User: What surface of the target does this nanobody cover? The target is a DUF7716 domain-containing protein from Burkholderiales.

Target sequence: MNSLTVNSYYKIDDLIEIVKNKEDRDSIYMVYVPDGTDDLSVGMQVYVGDVPDFDEDDNEVFPDFVGNNGLEVGYRRDQFQDVIDLAYRQKPTVSIDEVVECLNHYAEYDDFLDLS

Starting nanobody: QVQLVESGGGLVQAGGSLRLSCAASGSTLRKYRVGWYRQAPGKERELVAAINSVTLNTYYADSVKGRFTISRDNAKNTVYLQMNSLKPEDTAVYYCAAKRQSSKETYWGQGTQVTVSS

Backbone model:
Amino acid sequence: MNSLTVNSYYKIDDLIEIVKNKEDRDSIYMVYVPDGTDDLSVGMQVYVGDVPDFDEDDNEVFPDFVGNNGLEVGYRRDQFQDVIDLAYRQKPTVSIDEVVECLNHYAEYDDFLDLS
Amino acid sequence: QVQLVESGGGLVQAGGSLRLSCAASGSTLRKYRVGWYRQAPGKERELVAAINSVTLNTYYADSVKGRFTISRDNAKNTVYLQMNSLKPEDTAVYYCAAKRQSSKETYWGQGTQVTVSS
């Protein structure tokens, strides 16, 4: 079942639940965050939007909504899915706080946080 | 403000290899598109290779495709340019530049000389 609507704002907690339950897999998207966001926090709003286009020099060309609403890239769909799936595989009882920590670790280190 | 420092340039014979490094401080490069530019004396600065921020898609100028590889190590806050099969026409000062997504601000390093002898 696909419950993700592209071009919509989500509370990060709700988005994590959708991805955990694999209810996003029929959608192609990118996760955008407010400009200047270094770390996600529980309860934060993120934007699920279209993937960027590319110009002749392969510069990312972001959707107009992203530029017009003070948003920047956060995660590709595959990165977001992989971090969340691995977090729950490592620790089925993992909290939303801990999943957000995994996402932030990935963003800083380009690597997965070990929850053992 | 991000500060960029290039290293790894030098003198190399044609057919050789060099790896350039662009180390950043003051801010993480994760959300920056990073490019390597080069400028030979009397010529305009040209984009050689670039790596996008989160998508990690890469760009290469036709003159370097198959010979140069750009890569990013966010944990080290560093972008690399691996240059193989070097030719005398690759001789230039190489600069790294970082641009945050929709921003018009570009931050430049001071450059590193690459000289390829025949």

Reply: It covers an acidic face, including the target's Asp57, Asp58, Glu60 and Glu72, interspersed with nonpolar Phe54, Phe62 and Val73. Numbering runs sequentially along each chain, with no antibody scheme. Every structure and binding effect here is computed, not measured.

User: The binder's Gln101, in CDR3, lies against the target's Phe62, Glu72 and Val73 and hydrogen-bonds to the Val73 backbone. Suppose I say Q101I impairs recognition. True?

Reply: True, predicted recognition is greatly impaired. The mutant has no reliable placement on the target. Isoleucine probably cannot replace an amide that reaches the backbone.

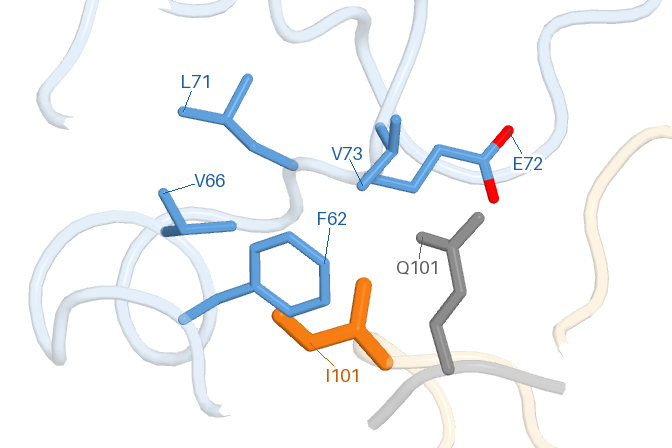
Q101I near the target's Phe62, Glu72 and Val73, with the old side chain gray, the new one orange and target residues blue. Only one of the repeated predictions is pictured each time, with dashes for its possible hydrogen bonds; the discussion ignores those that don't recur across predictions.

User: Thr55, in CDR2, rests against the target's Glu60 and hydrogen-bonds to it through both side chain and backbone. Is the T55D mutant going to bind worse?

Reply: Yes, worse in the prediction, and its position is uncertain. Swapping a hydroxyl donor for a carboxylate likely repels Glu60.

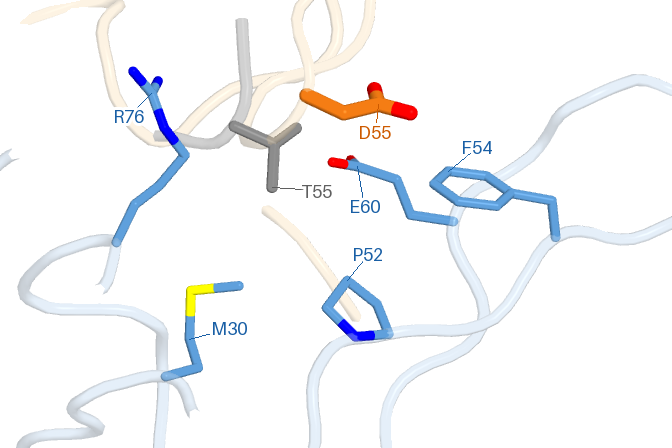
T55D with the target's Phe54, Glu60 and Arg76.

User: Arg100, in CDR3, forms a salt bridge with the target's Glu72. Is R100S likely to strengthen binding?

Reply: No, it is expected to weaken it greatly. No dependable complex emerges, presumably because serine has neither the reach nor the charge to pair with Glu72.

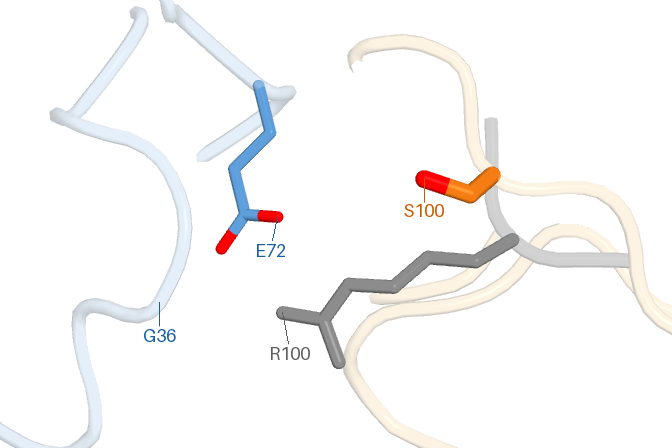
R100S with the target's Gly36 and Glu72.

User: Asn52, in CDR2, hydrogen-bonds to the backbone of the target's Asp58 and touches Glu60. Does N52D hurt binding?

Reply: Yes, it hurts predicted binding badly, leaving the arrangement unresolved. Aspartate keeps the shape but loses the amide donor, and its charge probably conflicts with both acids.

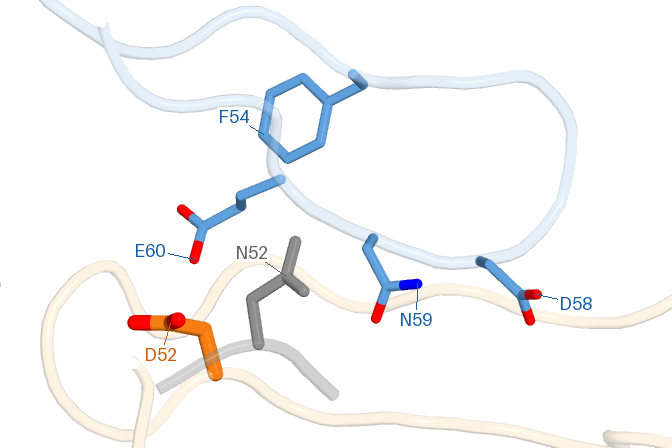
N52D beside the target's Asp58, Asn59 and Glu60.

User: Arg33, in CDR1, hydrogen-bonds to the target's Asn59 and to the backbone of Asp57 and Asp58. If R33A were the only difference from the incumbent, would binding stay the same?

Reply: No, computed binding falls sharply, with no trustworthy pose. Alanine removes both the donors and a positive charge, which likely matter beside this acidic stretch.

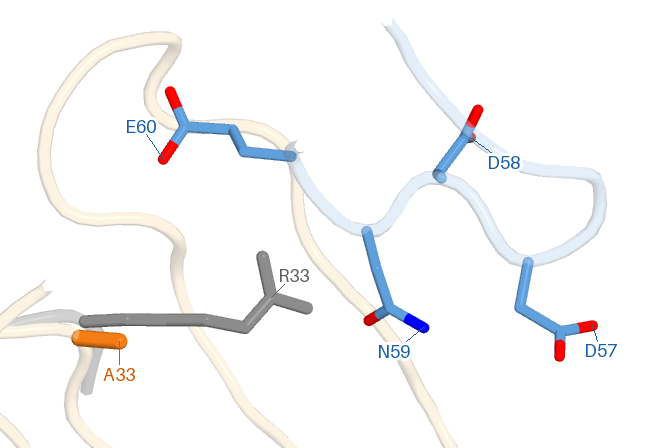
R33A with the target's Asp57, Asp58 and Asn59.

User: The binder's Tyr59, in CDR2, leans on the target's Asp57. How does Y59N alter recognition?

Reply: Predicted recognition is about unchanged. The asparagine still touches Asp57 and hydrogen-bonds to its backbone. The binder's Arg100 gains contacts with the target's Gly36, Thr37 and Asp38, while Arg33 loses its bonds to the target backbone. The ring seems dispensable, but the starting design remains the incumbent.

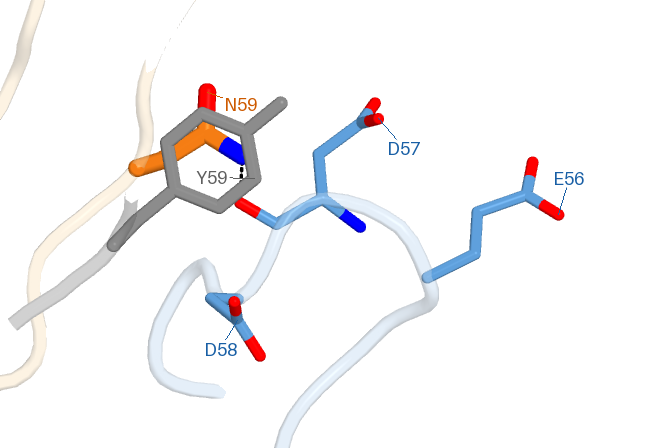
Y59N near the target's Glu56, Asp57 and Asp58.

User: Arg30, in CDR1, touches the target's Ala107 and hydrogen-bonds to the backbone there and at Gly74. Is it true that R30L impairs recognition?

Reply: True, modelled recognition is impaired. The binder shifts, leucine settles against the target's Glu108, Tyr109 and Asp110, and the binder's Lys31 trades its Glu72 salt bridge for contact with Asp38. Losing arginine's backbone bonds may be what lets the loop move.

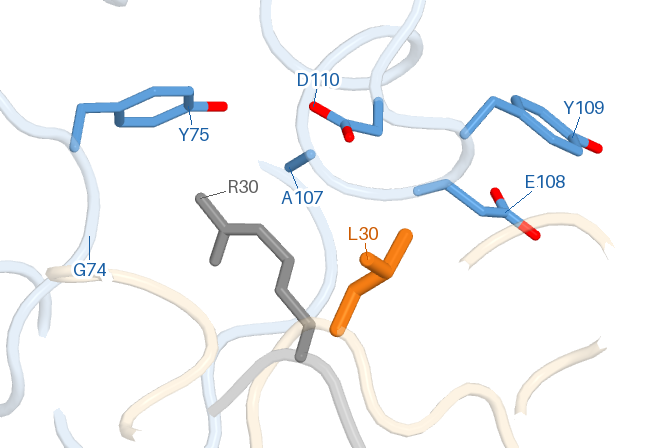
R30L with the target's Gly74, Ala107, Glu108, Tyr109 and Asp110.

User: Back to Asn52, between the target's Asp58 and Glu60. Will the N52H mutant bind worse?

Reply: Yes, it is predicted to bind worse, though the drop is smaller than with aspartate. Its placement is unclear. Histidine avoids the negative charge, but its ring may fit poorly where a compact amide sits.

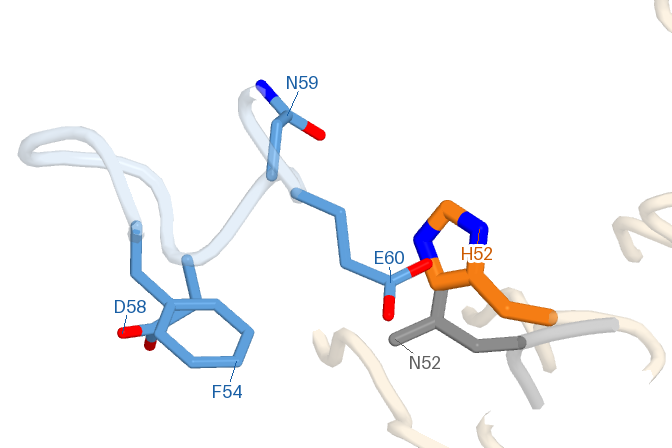
N52H with the target's Phe54, Asp58 and Glu60.

User: Thr58, in CDR2, only grazes the target's Asp58. Is T58V likely to strengthen binding?

Reply: No, it is probably neutral in the model. The similarly sized valine makes the same marginal contact, so the hydroxyl appears to contribute little. The incumbent stays.

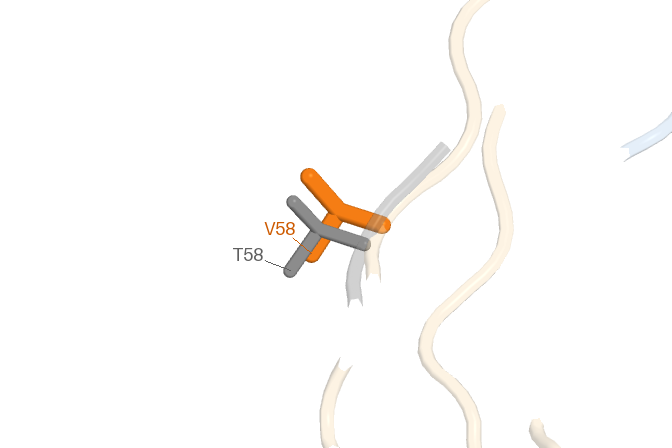
T58V, with no target residue close enough to be drawn.

User: The binder's Asn57, in CDR2, sits against the target's Phe54. Does N57D hurt binding?

Reply: Yes, it hurts computed binding. Aspartate keeps the Phe54 contact, but the binder's Arg33 loses its bond to the backbone of the target's Asp57. Extra negative charge facing an acidic surface is the likely cost.

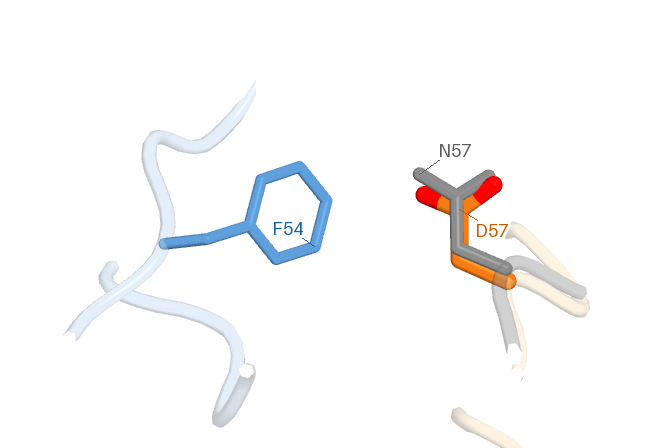
N57D beside the target's Phe54.

User: Thr28, in CDR1, has no lasting contact with the target. With T28R as the only change, would binding remain the same?

Reply: No, predicted binding increases, and this mutant becomes the incumbent. Arginine lies along the target's Glu108 and hydrogen-bonds to its backbone. The binder's Arg100 gains a salt bridge with Asp38 and Gln101 a bond to the Leu71 backbone, while Lys31 fits less closely against Glu72 and Ser53 loses its bond to Glu60. A long, positive side chain apparently reaches an acidic edge that threonine cannot.

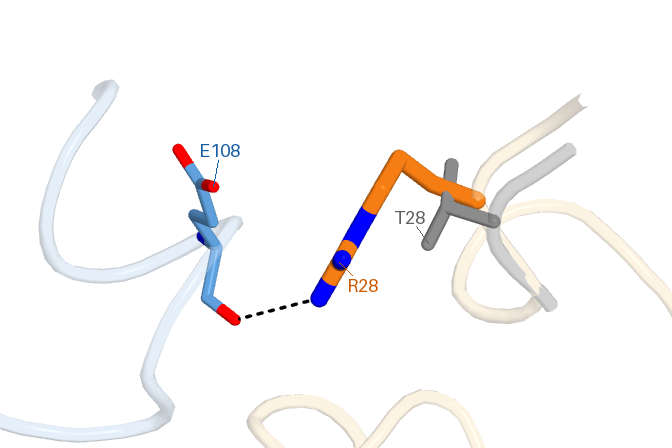
T28R with the target's Glu108.

User: With T28R carried forward, Arg30 still bonds to the target backbone at Gly74 and Ala107. How does R30K alter recognition?

Reply: Recognition worsens in the prediction. Lysine keeps the Ala107 bond and pairs with the target's Asp110, but misses Gly74. The binder's Ser53 regains Glu60, while the new Arg100 and Gln101 links to Asp38 and Leu71 disappear. Since leucine also falls short, arginine's broad, multi-donor head seems to matter beyond its charge.

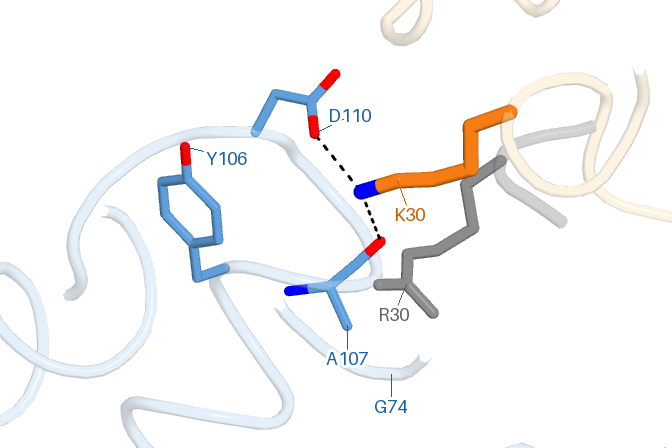
R30K with the target's Gly74, Ala107 and Asp110.

User: In this incumbent, Asn52 still meets the target's Asp58 backbone and Glu60. Suppose I claim N52D impairs recognition here. True?

Reply: True, predicted recognition is again greatly impaired, and no convincing pose forms. The added arginine evidently does not offset the probable local repulsion.

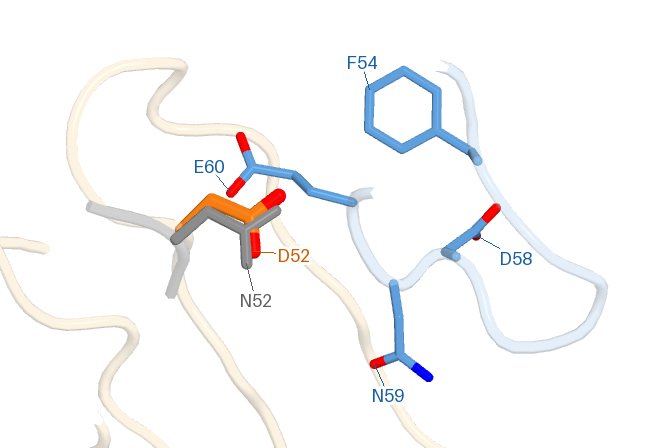
N52D in the T28R background, with the target's Asp58, Asn59 and Glu60.

User: Ser53, in CDR2, now just brushes the target's Glu60 and Val73. Is the S53L mutant going to bind worse?

Reply: No, it is predicted to bind far better and becomes the incumbent, keeping T28R. Leucine itself makes no consistent target contact. The binder's Arg30 gains a salt bridge with Glu108 and Asn52 a hydrogen bond to Glu60, while Arg33 lets go of the target's Asp58 and Asn59. Leucine may reshape the loops, but the contacts do not explain so large a gain.

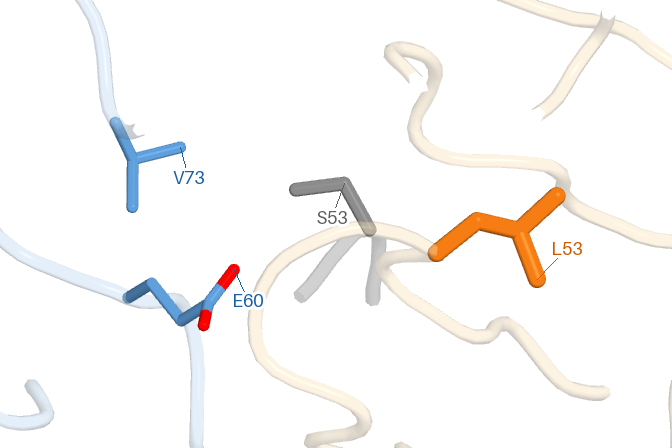
S53L near the target's Glu60 and Val73.

User: With both mutations in place, Gln101 touches the target's Phe62 and Glu72 and bonds to the Val73 backbone. Is Q101V likely to strengthen binding?

Reply: No, modelled binding weakens greatly. Valine keeps only Phe62. The binder's Ser102 moves from the target's Glu72 toward Asp35, and other contacts reshuffle. As with isoleucine, a branched nonpolar side chain likely lacks the reach and hydrogen bonding this site favors.

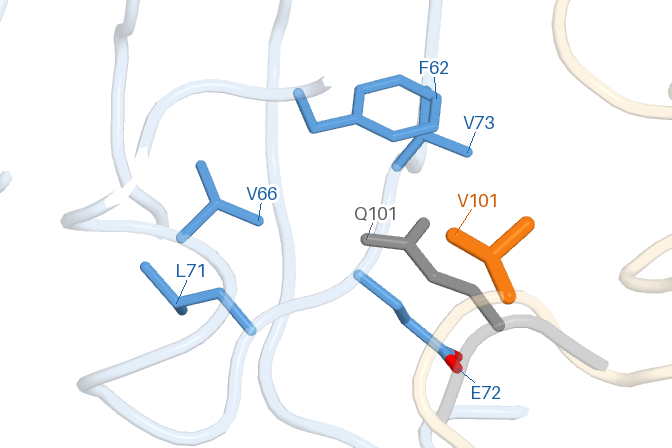
Q101V with the target's Phe62, Glu72 and Val73.

User: The binder's Tyr59 now rests on the target's Asp58. Does Y59D hurt binding?

Reply: Yes, it hurts predicted binding. The new carboxylate sits close to Asp58, and the binder's Thr55 and Ser102 lose contact with Met30 and Glu72, respectively. Asparagine is tolerated here in the starting design, which suggests that charge repulsion matters more than the missing ring.

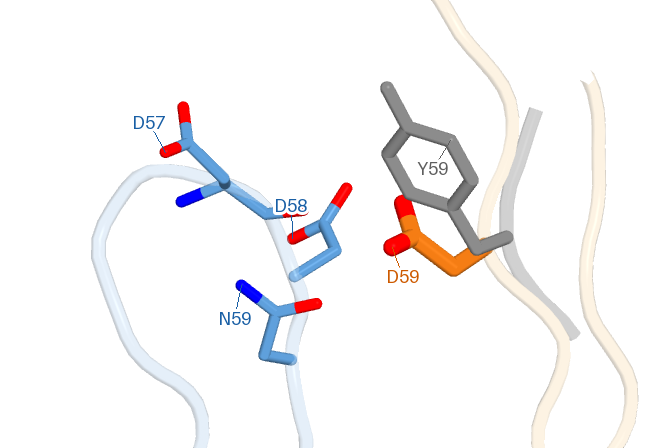
Y59D beside the target's Asp57, Asp58 and Asn59.

User: Which design comes out best overall?

Reply: The one carrying T28R and S53L. Its predicted binding is far better than the start's, though its modelled interface is only moderately certain.

Final nanobody: QVQLVESGGGLVQAGGSLRLSCAASGSRLRKYRVGWYRQAPGKERELVAAINLVTLNTYYADSVKGRFTISRDNAKNTVYLQMNSLKPEDTAVYYCAAKRQSSKETYWGQGTQVTVSS

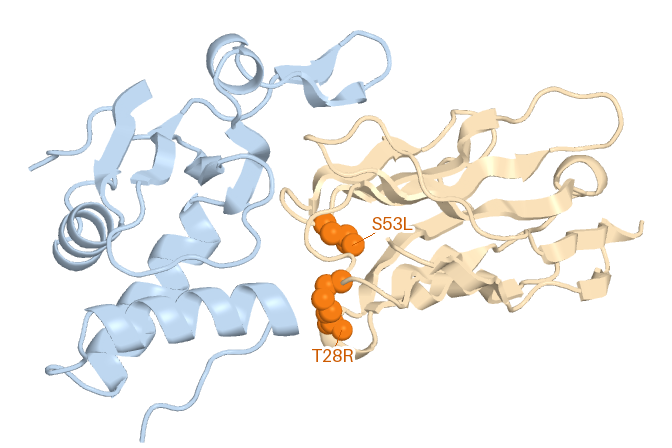
The whole final complex, with the target pale blue, the binder pale orange and the side chains changed by T28R and S53L as orange spheres.

User: So what does this target want from a binder?

Reply: The predictions favor positive side chains reaching its acids. In the final model, the binder's Arg28 and Arg30 pair with the target's Glu108, Lys31 with Glu72, and Arg100 with Asp38 and Glu72. Arginine at 30 does better than lysine or leucine. Arg33 matters in the starting design, although its contacts fade later.

They also favor neutral hydrogen-bond donors: the binder's Asn52, Thr55 and Asn57 around the target's Glu60, and Gln101 lying against Phe62 while bonding to the Val73 backbone. Leucine is preferred to serine at binder position 53, for unclear reasons, while 58 tolerates valine and 59 asparagine.

They disfavor aspartate at binder positions 52, 55, 57 and 59, histidine at 52, a short neutral residue at 100, and branched nonpolar side chains at 101.